User: The target is a phage tail collar domain-containing protein from Enterobacterales: MRKEKSSCQSGRWGGIDNYPIGSPIPWPSTTPPPGYFVMAGQRFSCGSYPQLARAYPGCVLPDLRGVFIRGLDNDRGQDPGRTILSFQADQSNMTASYGGALHGHHRGMTYYYPGGQEVRPKNVAFNYIVKAG

The starting antibody Fv, with heavy chain (HC) and light chain (LC) each numbered sequentially: VH: QVQLLESGGGLVQPGRSLRLSCAASGFTVSKEDMHWVRQPPGKGLEWVSGSFGRSGSTVYADSVKGRFTISRDSAKNSLHLQMNSLRVEDTALYYCAKEDIITLGQGSIPGGLAIWGQGTMVTVSS VL: AIRMTQSPSSLSASVGDRVTITCRASQSIGTILNWYQQKPGKAPNLLIYAASSLQSGVPSRFSGSGSGTDFTLTISSLQPEDFATYYCQQVYDDPYTFGGGTKVEIK

Predicted starting complex, target first:
Amino acid sequence: MRKEKSSCQSGRWGGIDNYPIGSPIPWPSTTPPPGYFVMAGQRFSCGSYPQLARAYPGCVLPDLRGVFIRGLDNDRGQDPGRTILSFQADQSNMTASYGGALHGHHRGMTYYYPGGQEVRPKNVAFNYIVKAG
Amino acid sequence: QVQLLESGGGLVQPGRSLRLSCAASGFTVSKEDMHWVRQPPGKGLEWVSGSFGRSGSTVYADSVKGRFTISRDSAKNSLHLQMNSLRVEDTALYYCAKEDIITLGQGSIPGGLAIWGQGTMVTVSS
Amino acid sequence: AIRMTQSPSSLSASVGDRVTITCRASQSIGTILNWYQQKPGKAPNLLIYAASSLQSGVPSRFSGSGSGTDFTLTISSLQPEDFATYYCQQVYDDPYTFGGGTKVEIK
């Protein structure tokens, strides 16, 4: 019996496209590979992309531009009441400290708020792409 | 207020060209899914072409493919239909329409052609 | 292209009647189907999207049902303003074809 030492060159190497059709994939370019869509909230033809339609039955992709993907809570209690694919708006709060010990009412309050429009971690922007079919 | 207004229709001879325009207000045409639908006098609706702002793709009915070109003008916030090699059977009232996307609790679906213009008449006869 | 067959092509009905219009697709389109109403001299008006979802501002006497290839628009109690032509449209695959229409007339 002879071992095929060159079997890794036999064409079975499908590369990075082993992801299930419908899975969001981080992509480090503005141009997706052939056969992929940037996930930008667009409709697609159900008939032309039937496997993608099984993942997204309304035949509209989620709009993942400028957002983070968060794990579904699944009764863990970290993000209760969420449904799969639901959108969640940002949350940021103004902070304040009360320092008016000499006077009972609103005296001495200091208001702090975070810079920008939202509180967010440091990040690097990728496109989210999806294999169409 | 969201509105669509078509223009550019008229009477032309077979083989000539026309360019239809659809001016939009209340939304940005280049970001939306837009369609042309026509209706020959006394007959039903016929889908002609679509321009999908989110994907950048364009699609055409077989009867107009190769003769008609749908396009958008971001500066004028308008949709256009260039109609070349016109035939008598292209005679119709041409509507511009906007397709909605409806977000549900578990994803999004196409919401149909929710906004229509009043149409512009194209008559092709010798 | 997916062919959409509407029936009947016309019908006559009285105010208060229950009216049923059918639309059949030449292949399965799931629930990716719209219904429109058109009155003479006016642009079409969206009634139903996704086979059964009622468009905002449309009276509750209109309802849609079906999936796959067979779809139904129902008007539970016909009103004078409902005398119009009704069209279905599949948006499952391009070209996004309309049915031939059903004219609802006063009996």

Model: All structures and outcomes here are computed predictions, not lab measurements.

User: HC Arg54 rests against target Gly41 and Gln42, and HC Ile109 against Gly58. HC R54F/I109T: keep or toss, binding-wise?

Model: Keep; predicted binding improves, making this the baseline. Phe54 lies against target Val38, Ala40 and Arg65, while Thr109 only grazes Gly58 and Val60. A neutral ring plausibly suits this partly hydrophobic patch better than a positive charge near Arg65, though neither edit is tested alone.

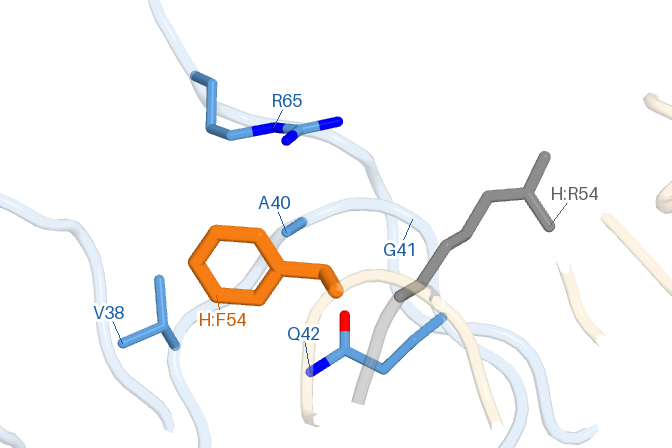
HC R54F near target Val38, Ala40 and Arg65, with old side chain gray, new orange and target blue. These views use one predicted model apiece and draw its polar contacts as dashes; the text follows the consensus of the predictions, so the two can differ.

User: Next is HC F54E/T109L with LC V91I/Y96V. Besides those HC contacts, LC Val91 has a backbone hydrogen bond to target Arg43, which LC Tyr96 also touches. Is affinity likely to rise or fall?

Model: Likely to fall sharply. No reliable pose emerges, so the cause is unclear, though losing both aromatic rings may contribute.

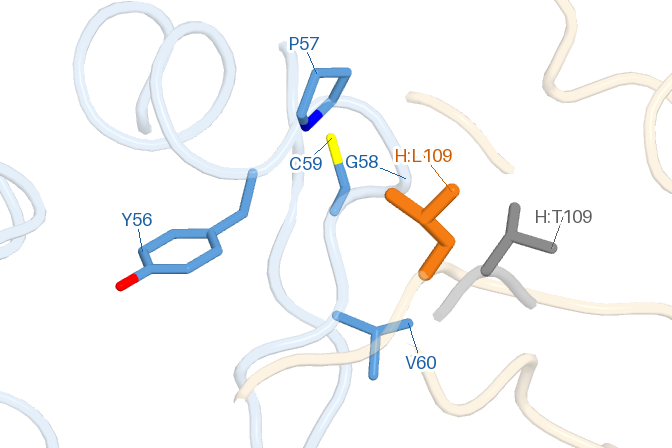
HC T109L laid onto the baseline pose, near target Gly58 and Val60.

User: LC Tyr92 sits against target Cys46 and Gly47, bonding backbone to backbone. Does LC Y92W improve, impair or maintain binding?

Model: Likely improves, and it joins the baseline. Trp92 keeps those contacts and reaches target Cys59, probably thanks to its larger ring. HC Thr109 gains a hydrogen bond to the Gly58 backbone, while LC Val91 loses its bond to Arg43.

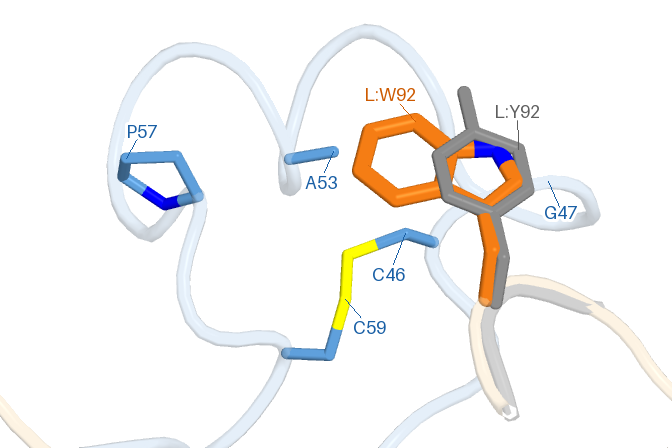
LC Y92W beside target Cys46, Gly47 and Cys59.

User: HC Gly53 has no stable contact, and LC Tyr96 leans on target Arg43. HC G53S with LC Y96F: keep or toss?

Model: Toss; predicted binding worsens. Phe96 still meets Arg43 and Ser53 contacts nothing steadily, but HC Asp33 loses its salt bridge to Arg43, which may explain the drop.

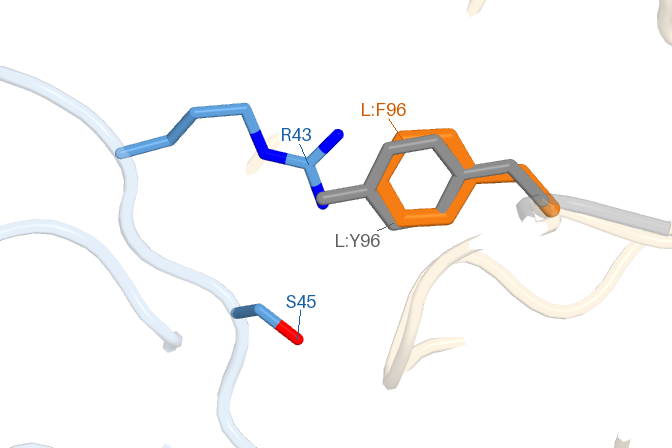
LC Y96F near target Arg43 and Ser45.

User: Is HC G53S alone, at that noncontacting position, likely to gain or lose affinity?

Model: Likely to lose it. The same salt bridge disappears, so LC Y96F is not needed for a decline. Glycine may permit a loop shape that serine disfavors.

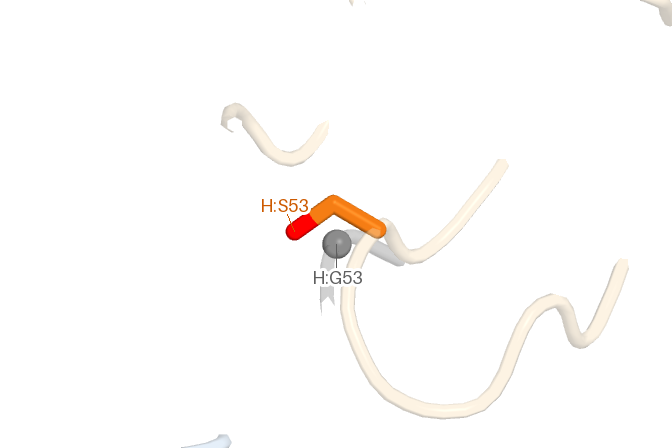
HC G53S, with no target residue close enough to draw.

User: HC Asp33 and LC Tyr96 engage target Arg43, HC Gln106 touches Ile84, and LC Asp94 brushes Ser45 and Ser48. Estimate the effect of HC D33T/Q106L with LC D94E/Y96S.

Model: It likely impairs binding severely. Leu106 meets target Thr83 and Glu94 meets Ser45, but Thr33 and Ser96 make no lasting contact. Depriving Arg43 of both a countercharge and an aromatic neighbor is a plausible cause.

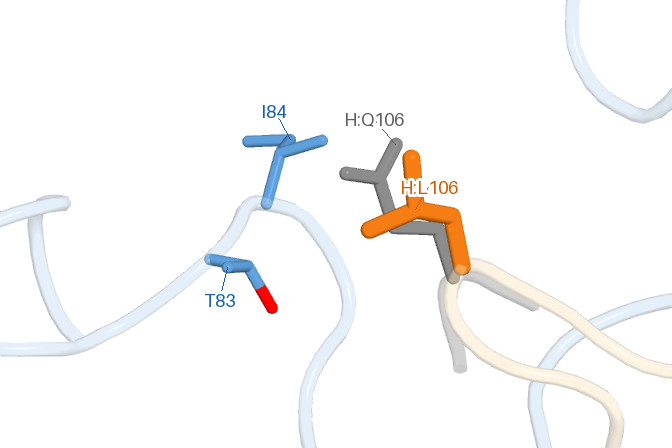
HC Q106L near target Thr83 and Ile84.

User: HC Q106N shortens the side chain touching target Ile84. Keep or toss?

Model: Either; predicted binding is about the same, so the baseline keeps Gln106. The shorter amide only skims target Ile84 and Leu85, suggesting the glutamine's contact contributes little.

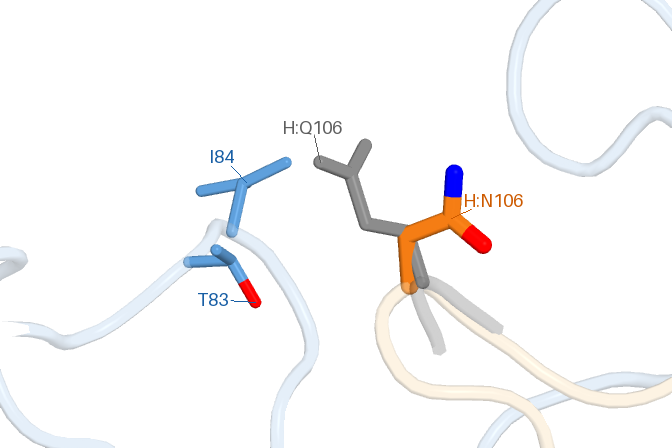
HC Q106N near target Thr83 and Ile84.

User: HC Thr103 has no regular contact with the target. Would HC T103P gain or lose affinity?

Model: Likely neither; affinity probably holds, and the baseline is unchanged. Pro103 also stays clear of the target, and the loop appears to tolerate its rigidity.

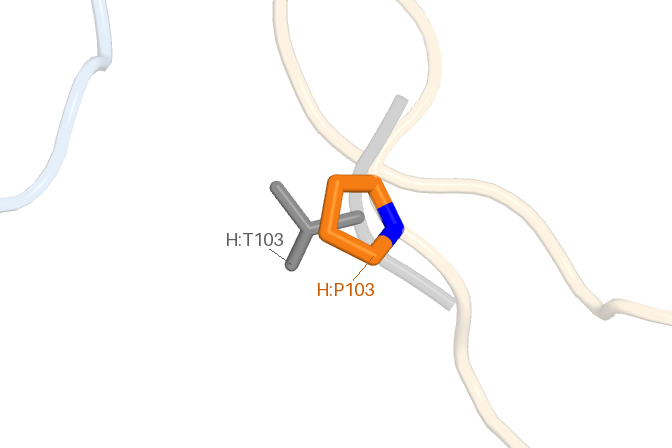
HC T103P, with no target residue within drawing range.

User: On the HC, Phe52 touches target Arg43, Gln106 touches Ile84, Thr109 bonds to Gly58, and Pro110 meets Arg43 and Val60. Does HC F52P/Q106D/T109V/P110M improve, impair or maintain binding?

Model: Likely impairs it greatly, leaving no trustworthy pose. Valine lacks threonine's hydrogen-bonding hydroxyl, and moving prolines could distort the loops, but no single edit can be blamed.

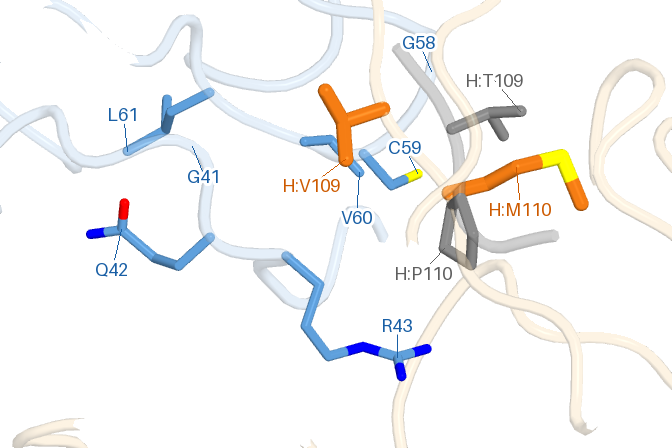
HC T109V/P110M laid onto the baseline pose, near target Arg43, Gly58 and Val60.

User: HC Ile102, Thr103 and Leu104 lack steady contacts, while HC Gln106 touches target Ile84. HC I102V/T103P/L104I/Q106N: keep or toss?

Model: Keep; predicted binding improves, and all four enter the baseline. Asn106 now hydrogen-bonds to target Thr83 and the Ile84 backbone, and nestles against Leu85 and Ser86. The other three still make no steady contact. Since Q106N and T103P are each neutral alone, the combination may reshape the loop to position the amide.

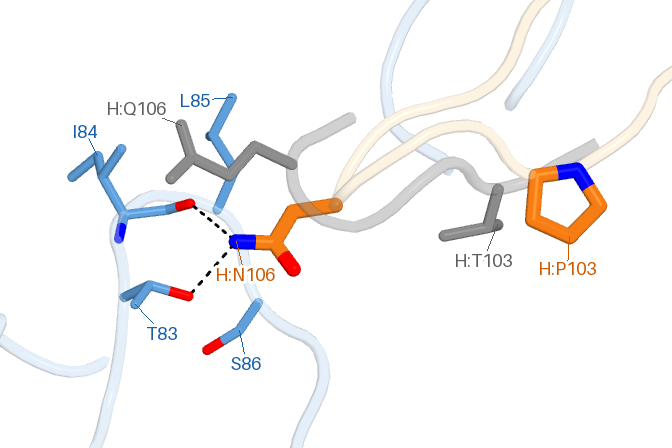
HC Q106N/T103P near target Thr83, Ile84, Leu85 and Ser86.

User: HC Ser57 makes no consistent contact. Assess whether HC S57E gains or loses affinity.

Model: Probably neither, so Ser57 stays. The glutamate finds no target partner, which likely leaves its charge with little to do.

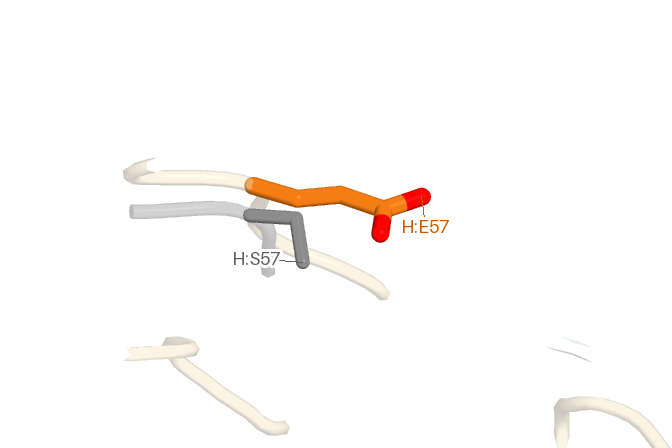
HC S57E, with no target residue near enough to show.

User: HC Phe54 covers the target's Val38 patch, HC Asn106 bonds to Thr83 and Ile84, HC Thr109 bonds to Gly58, and LC Trp92 spans Cys46, Gly47, Ala53 and Cys59. What does HC F54R/N106V/T109I with LC W92Y do to binding?

Model: It likely impairs it badly. Arg54 sits near the like-charged target Arg65, Val106 and Ile109 touch without hydrogen bonding, and Tyr92 misses Ala53 and Cys59. HC Asp33's salt bridge goes too. These losses probably add up.

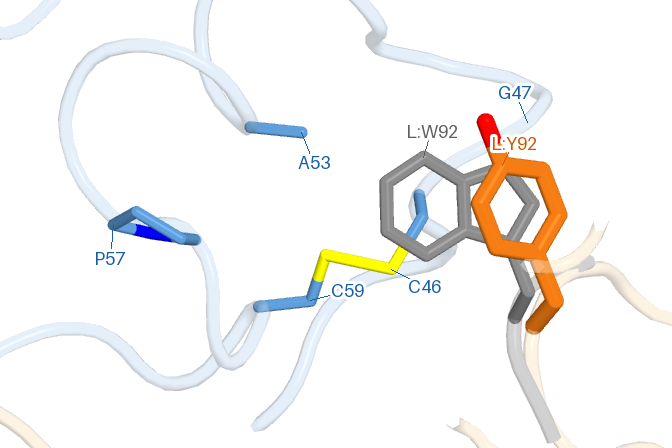
LC W92Y near target Cys46, Gly47, Ala53 and Cys59.

User: HC Phe52 lies against target Arg43, and HC Gly105 has no firm contact. HC F52L/G105P: keep or toss?

Model: Toss; binding is predicted to worsen. Leu52 still touches Arg43 and Pro105 gains nothing, while HC Asn106 loses its hydrogen bonds. Proline may misalign its neighbor, and leucine cannot offer arginine an aromatic face; either could matter.

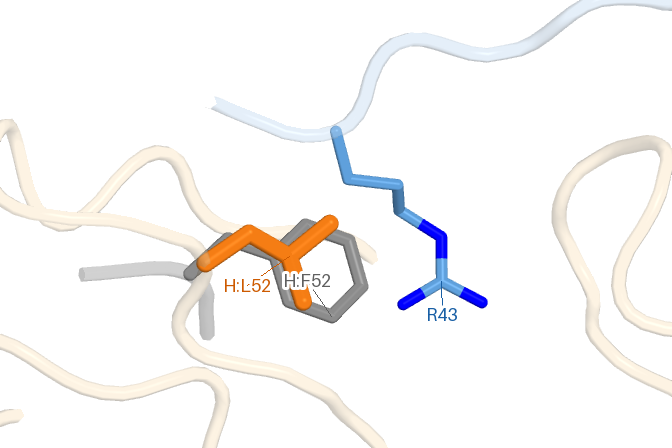
HC F52L beside target Arg43.

User: HC Phe54 contacts target Val38, Ala40, Gln42 and Arg65. On the LC, Ile32 meets Gly58 and Cys59, Asp94 grazes Ser45, and Tyr96 touches Arg43. Would HC F54R with LC I32R/D94E/Y96E gain or lose affinity?

Model: Likely lose it. Glu96 forms a salt bridge with target Arg43, but HC Asp33 loses its own, so this may be merely a trade. Arg54 shifts to Gly41 and Gln42, Arg32 moves to Cys46, and Glu94 hardly engages. The lost hydrophobic packing probably costs something too.

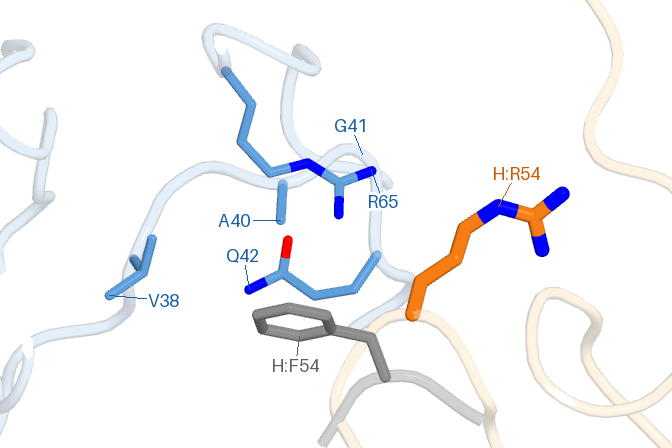
HC F54R near target Val38, Ala40, Gly41, Gln42 and Arg65.

User: Which candidate is best overall, and what does this target want?

Model: The best carries HC R54F/I102V/T103P/L104I/Q106N/I109T and LC Y92W. It has a confidently modelled interface and far better predicted binding than the start: VH: QVQLLESGGGLVQPGRSLRLSCAASGFTVSKEDMHWVRQPPGKGLEWVSGSFGFSGSTVYADSVKGRFTISRDSAKNSLHLQMNSLRVEDTALYYCAKEDIVPIGNGSTPGGLAIWGQGTMVTVSS VL: AIRMTQSPSSLSASVGDRVTITCRASQSIGTILNWYQQKPGKAPNLLIYAASSLQSGVPSRFSGSGSGTDFTLTISSLQPEDFATYYCQQVWDDPYTFGGGTKVEIK

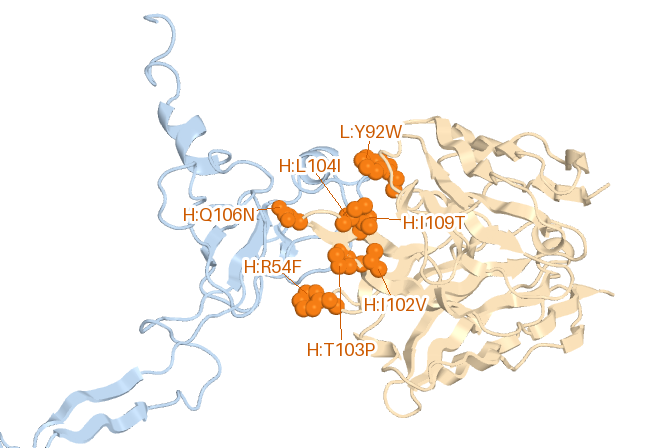
The final complex, target pale blue and binder pale orange, with changed side chains as orange spheres.

The predictions favor surrounding target Arg43 with acids at HC Asp33 and Glu99, and with rings at HC Phe52, HC Pro110 and LC Tyr96. They favor aromatic packing from HC Phe54 on the Val38 patch and from LC Trp92 around Cys46 and Cys59, with HC Ile101 and LC Ile32 adding nonpolar contact.

Small polar side chains suit the target's loops: HC Thr109 for the Gly58 backbone, LC Asp93 for Ser45 and Ser48, and HC Asn106 for Thr83 and Ile84, provided the accompanying loop edits are present.

The predictions disfavor serine at HC 53, even though it makes no steady contact. On the evidence of combined edits, they also argue against charge at HC 54, purely hydrophobic residues at HC 106 and 109, and changes that break HC Asp33's salt bridge to target Arg43.